Side-chain swaps in a minibinder against a TIGR01244 family phosphatase

A methionine on a surface helix marks this site on the target, a TIGR01244 family phosphatase from Rhodobacterales. A 70-residue minibinder lays two helices across it and the neighboring loops.

Target sequence: MRRLSDDFAVSPQITVEDLPAIWEAGYRTLICNRPDGEETGQTDVAKIESAARDMGFTFFGIPAVSGRAAMPHAIQTRKALENAPKPVFAYCRTGTRCTVIWSLMMLGEMEDADILASAAAAGYDMSALIHVD

Starting binder: NFFLQTPKLRKLYYRLRRKFRKVFLNALKFAIENDGAKPLSKEEKEKEFEEFFNFIISKYEPKEKAKLAQ

Predicted structure:
């Protein structure tokens, strides 16, 4: 789990067995940014969604193919979160796609430097994405 | 369009548009270079940029309206 803000954390792939710890950490909304079938042994999104809903999570599937995490996903995420309980936990393969989507979503809401610093503190370098040379 | 009402607002609008076009193009380049994404056509780029810019500019409008209400 890697916090980007008080309201948003990102993570590598999770399993159903991770959900109790995520709930106890206070998260109430889950986002899956990973399409099924990227890796052998990957837990299907339907299994995570079913278990999460049974525990009381709000759940969104917003799959982004590796390399295509882009503006449409950021727009879709902002829309999904309008009425979703906070804080939010998003996962993909490594957390990178989730961080790209979060960074794009926060443009115009946070200063560019603060977006970069928050991502870097979580271990993700977004400078090639946001920094204008 | 709120941003086209005055010379000051128009200047801000086009400055933001130039800035975020560069960020948009960097995002496309990032996807191609890091994950092998296929390039978008010219028409696809323009459509996606307009959606992106509309999303971003909507966040500035309340801030600018609040300044005018002071």

All structures and binding changes here are computed rather than measured, and reflect how a structure prediction model rates each variant's interface. Every swap is made in the binder, and each mutant is compared with the baseline, the best design so far.

1. What does E48L do in helix 2, where the glutamate only grazes target P72? Prediction: The modelled interface improves greatly, and E48L joins the baseline. The leucine rests on target M71 and P72, while binder L28 gains contact with M71 and binder D35 makes a backbone hydrogen bond with target G67. A nonpolar side chain probably suits this greasy patch better than a charge.

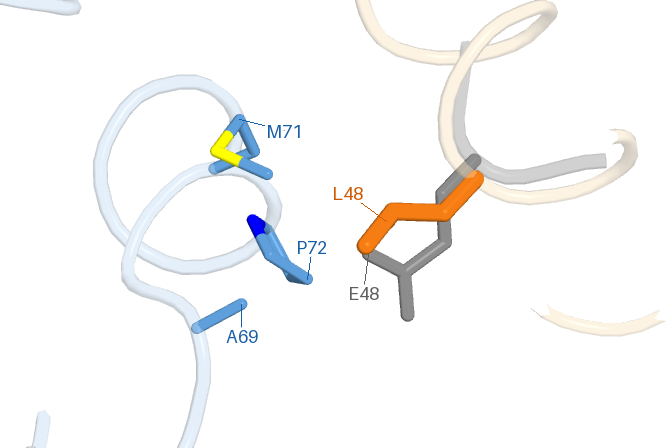
E48L, with the old side chain in gray, the new one in orange and target A69, M71 and P72 in blue. These views use one predicted model apiece and draw its polar contacts as dashes; the description keeps to bonds found in a majority of the models.

2. How does V23W fare in helix 1, where the valine lightly brushes target L107, L129 and I130? Prediction: The mutant scores far below the baseline. The model cannot place the binder with confidence, perhaps because tryptophan is too bulky for this space.

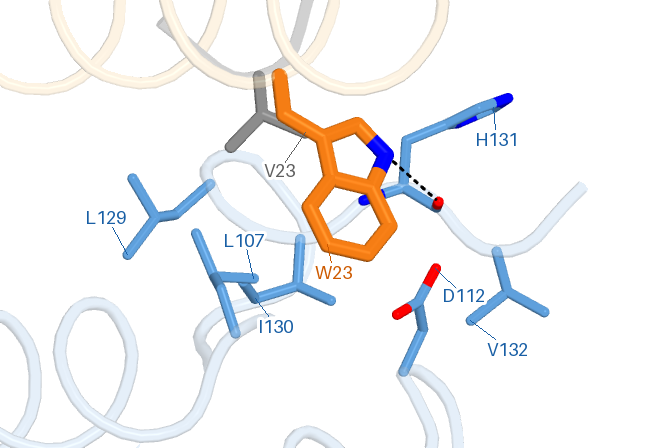
V23W beside target L107, L129 and I130.

3. What follows from F30S, which replaces a helix 1 ring lying against target V100, A128 and L129? Prediction: The swap is expected to reduce affinity sharply. No reliable binding arrangement emerges. A small, polar serine presumably leaves this hydrophobic surface uncovered.

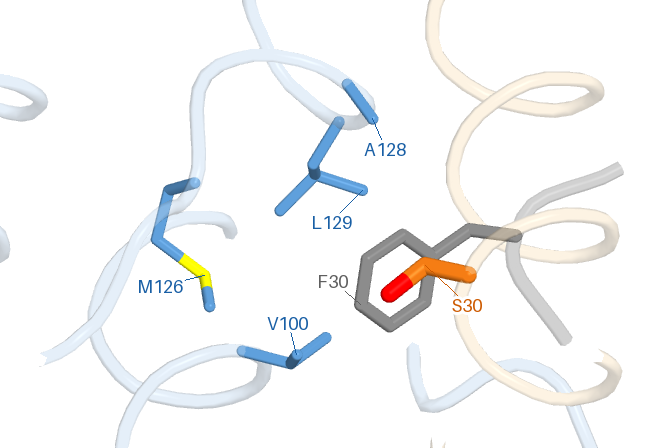
F30S with target V100, A128 and L129.

4. Binder F52, in helix 2, spans target M71, L104 and L107. What is the effect of F52I? Prediction: It is computed to be strongly unfavorable, and the binder's placement becomes uncertain. Isoleucine is still hydrophobic, so the ring's reach or flat shape seems to matter.

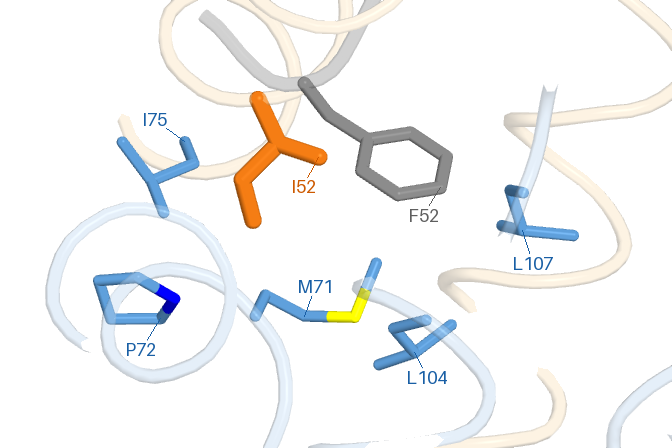
F52I among target M71, L104 and L107.

5. And F52V, which sets valine in place of that ring against the same target residues? Prediction: This mutant also scores far below the baseline, with no dependable model of the complex. Both branched side chains are probably too short to bridge the methionine and the leucines.

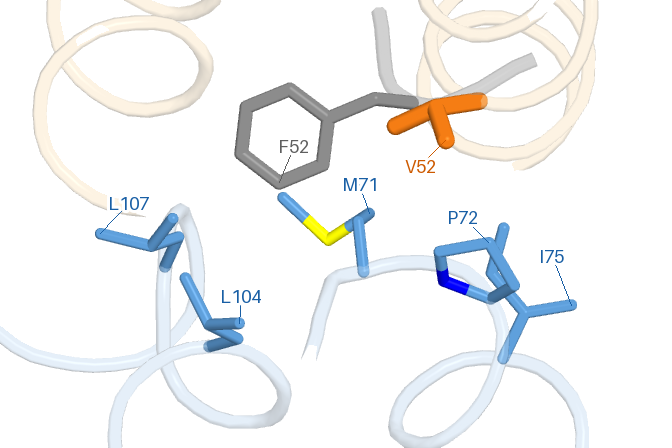
F52V among target M71, L104 and L107.

6. Binder D35, in helix 1, hydrogen bonds to the backbone of target S66 and G67. What comes of D35M? Prediction: The modelled interface deteriorates markedly. Methionine leans on target R97, but those hydrogen bonds disappear, as do the contact of binder L28 with target M71 and the salt bridge from binder K59 to target E109. The new packing apparently cannot repay these losses.

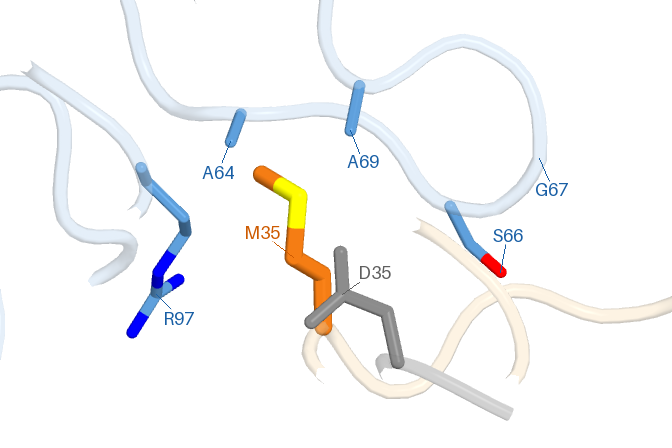
D35M near target S66, G67 and R97.

7. What happens with L28F, at a helix 1 leucine resting on target M71? Prediction: Computed affinity decreases steeply. The ring merely skims target A69 and no longer packs against M71, which suggests it fits poorly in the leucine's place. Binder K59 also comes close to the like charge of target R78.

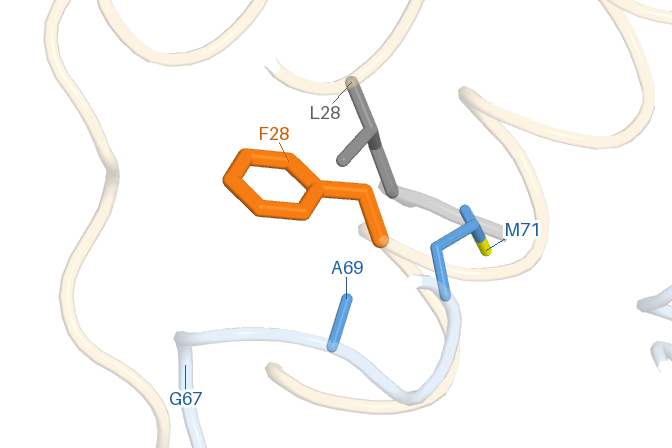
L28F with target G67, A69 and M71.

8. Binder E51, in helix 2, makes only glancing contact with target I75. How does E51F compare? Prediction: The swap is computed to be highly unfavorable. The model finds no convincing placement for the binder, and the glutamate's sparse contacts do not explain why.

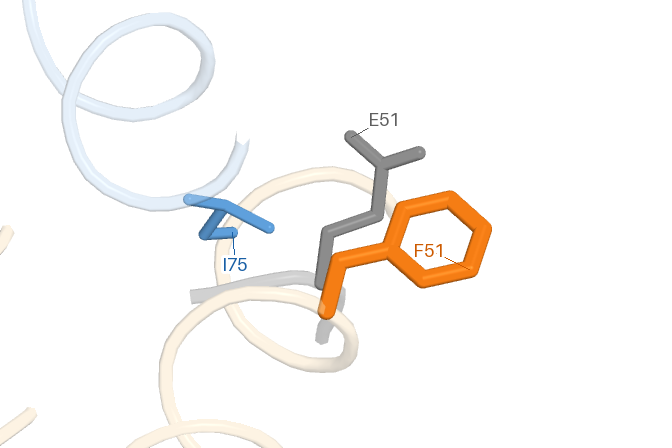
E51F beside target I75.

9. What does D35W do, replacing the aspartate that bonds to the backbone of target S66 and G67? Prediction: It is expected to enhance affinity, and it is carried forward with E48L. Tryptophan packs against target A64, A70 and R97 and keeps a backbone hydrogen bond to S66. Binder N26 gains hydrogen bonds to the backbone of target A128 and L129, and binder A27 meets target L104. The broad ring likely covers surface that the slender methionine cannot.

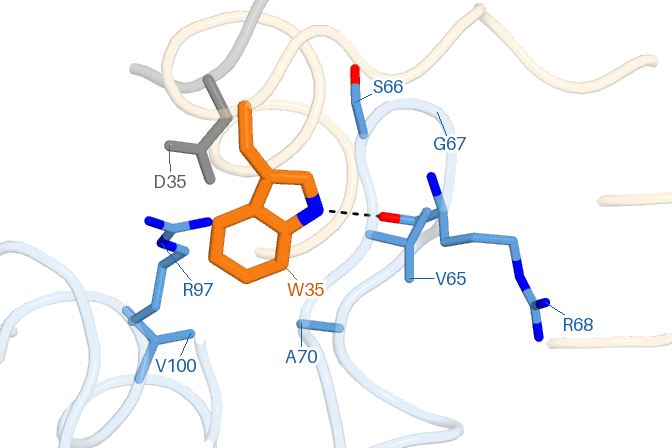
D35W with target S66, A70, R97 and V100.

10. Binder V23 sits loosely among target L104, L107, L129, I130 and V132. Where does V23L rank? Prediction: It scores far below the baseline. Leucine does pack against target L107 and I130, but binder N26 loses its hydrogen bonds to target A128 and L129, along with its packing on L129. The extra bulk may prop the helix away from that loop.

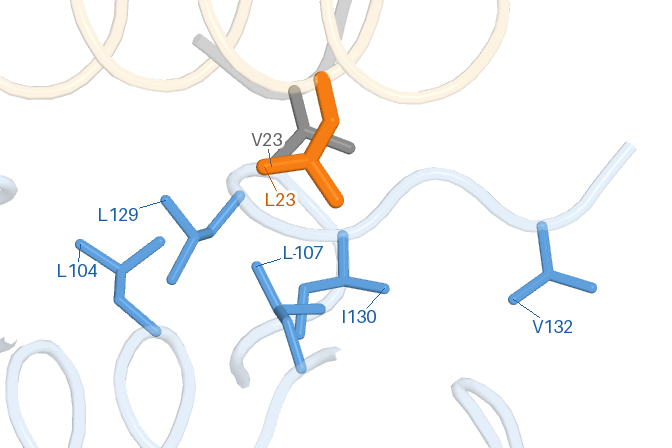
V23L among target L104, L107, L129 and I130.

11. What about L28M, at the leucine touching target M71? Prediction: Modelled affinity is essentially unchanged, and the baseline keeps leucine. Methionine holds the same contact, probably because a flexible chain can adapt where a rigid phenylalanine ring cannot.

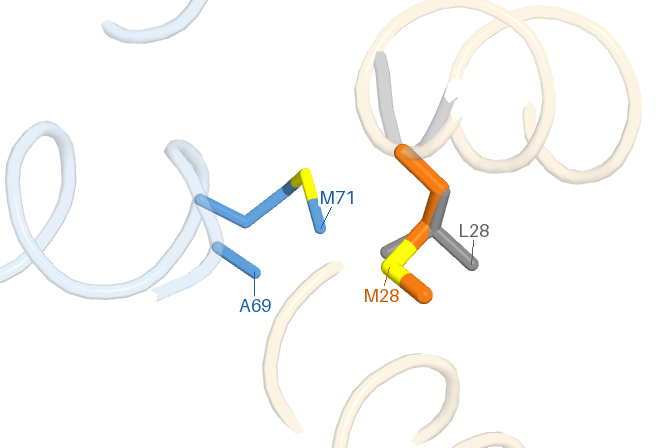
L28M beside target A69 and M71.

12. Binder K63, in helix 2, hydrogen bonds to the backbone of target G108. How does K63T turn out? Prediction: The swap is expected to reduce affinity substantially. Threonine makes no lasting contact with the target, presumably being too short to reach it. Binder N26 also loses its hydrogen bond to target L129.

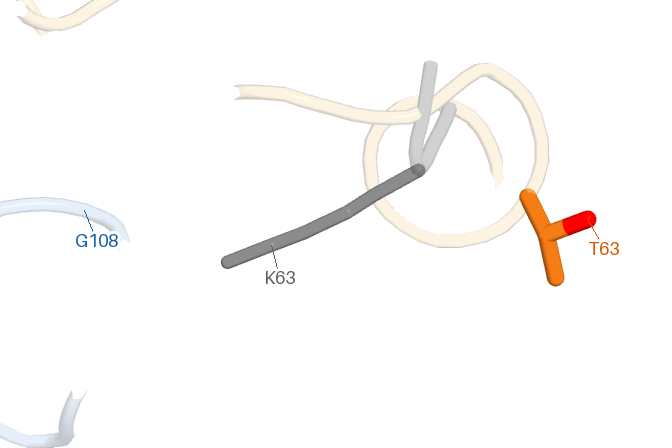
K63T near target G108.

13. What is the effect of F30I, where the phenylalanine now lies mainly on target V100? Prediction: Computed affinity increases, and F30I joins E48L and D35W in the baseline. Isoleucine settles on target A128 and L129, and binder V23 also packs against L129. Binder W35 takes over target V100 while giving up its hydrogen bond to S66. Unlike serine, isoleucine keeps the spot hydrophobic, and it may leave more room for the tryptophan.

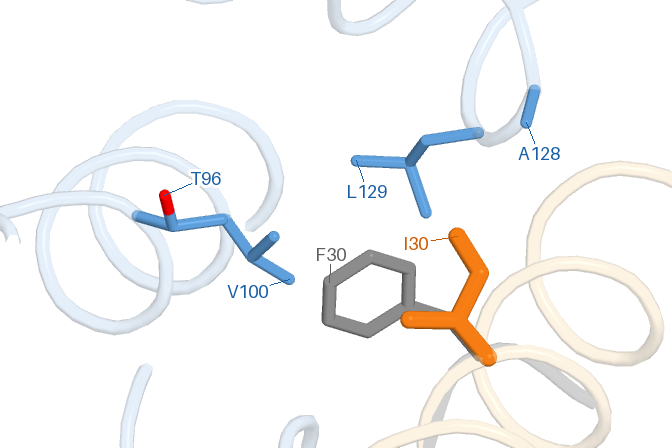
F30I with target V100, A128 and L129.

14. With binder V23 now seated against target L129, how does V23W fare on this baseline? Prediction: The swap is again computed to be strongly unfavorable, leaving no trustworthy binding arrangement. Taken with V23L, this suggests little room for anything larger than valine.

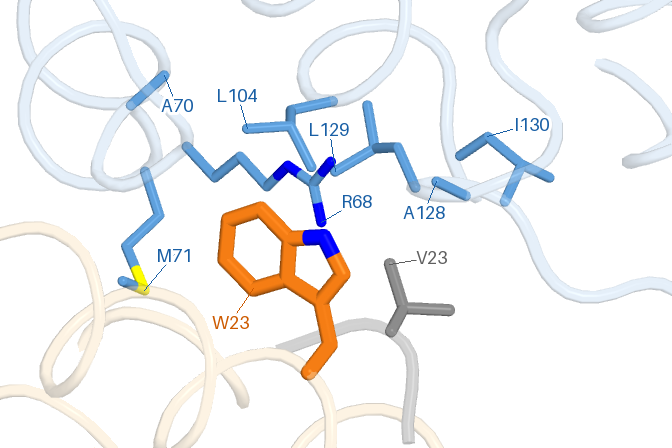
V23W with target M71, L104, L129 and I130.

15. Binder A37, in the loop between the helices, touches target G67. What does A37V change? Prediction: The mutant scores about level with the baseline, so alanine stays. Valine reaches target R68 as well as G67, but extra contact at this edge seems to add little.

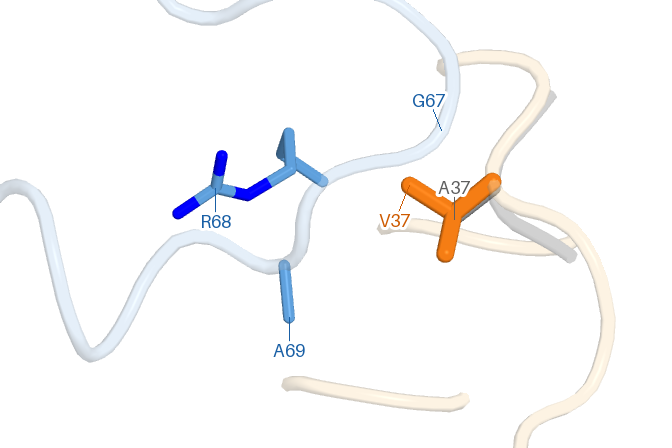
A37V beside target G67, R68 and A69.

16. What follows from F24L, at a helix 1 ring pressed against target M71? Prediction: The modelled interface deteriorates severely. Leucine still touches M71, but binder A27 loses its contacts with target M71 and L104, and binder V23 its packing on target L129. The ring may help seat this whole stretch of helix.

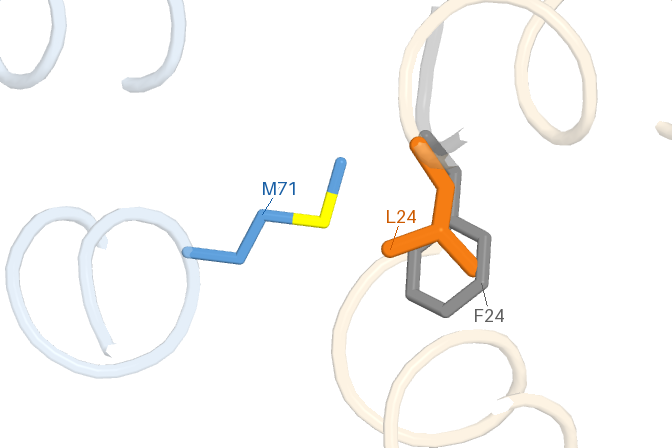
F24L beside target M71.

17. Binder K59, in helix 2, hydrogen bonds to the backbone of target M105 and L107, lies along G108 and E109, and forms a salt bridge with E109, though it sits near the positive R78. How does K59W compare? Prediction: Modelled affinity decreases sharply. Tryptophan rests on target R78 and E109 without the hydrogen bonds or salt bridge, and binder A27 and F55 lose their packing on target L104 and M105, respectively. The lysine's polar bonds probably outweigh any repulsion from R78.

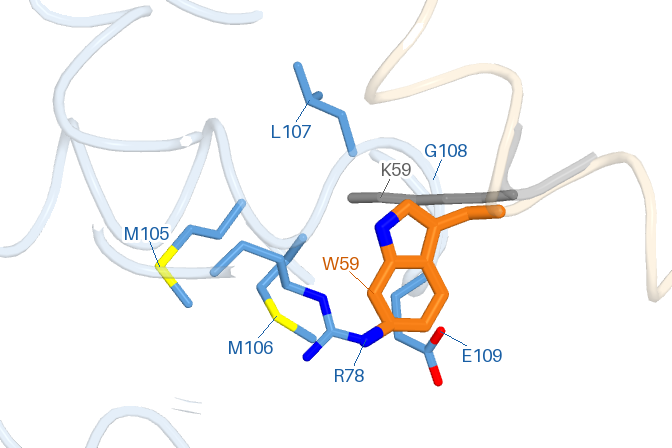
K59W with target R78, M105, L107 and E109.

The best design overall is E48L/D35W/F30I, which scores far above the start and has a confidently modelled interface.

Final binder: NFFLQTPKLRKLYYRLRRKFRKVFLNALKIAIENWGAKPLSKEEKEKLFEEFFNFIISKYEPKEKAKLAQ

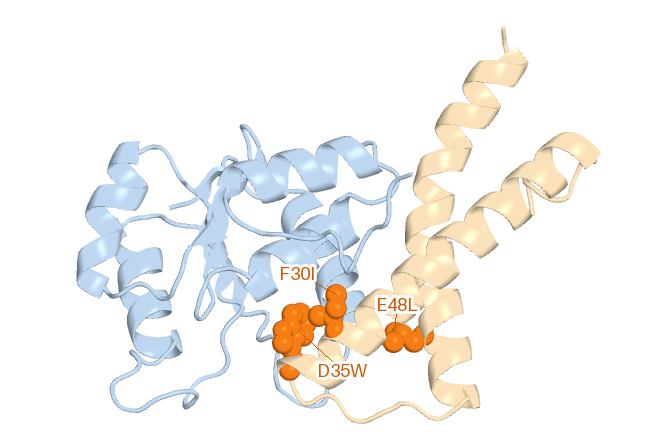
The final complex, with the target in pale blue, the binder in pale orange and the E48L/D35W/F30I side chains as orange spheres.

What does this target want from a binder? The predictions favor a closely fitted hydrophobic cover over target M71 and the nearby L104 and L107. On the binder, that means phenylalanines at 24 and 52, leucine at 48, and leucine or methionine at 28. They also favor tryptophan at 35 against target A70, R97 and V100, paired with isoleucine at 30 against target A128 and L129.

Around this core, the modelled interface relies on polar side chains that reach the target's backbone. Binder N26 bonds to target L129, while the long lysines at 59 and 63 engage the target stretch from M105 to E109.

The predictions argue against enlarging binder V23, trading the rings at 24 or 52 for smaller branched chains, placing serine at 30 or methionine at 35, and giving up either lysine's bonds. Added hydrophobic bulk is no general remedy, since phenylalanine at 28 or 51 is also computed to be strongly unfavorable.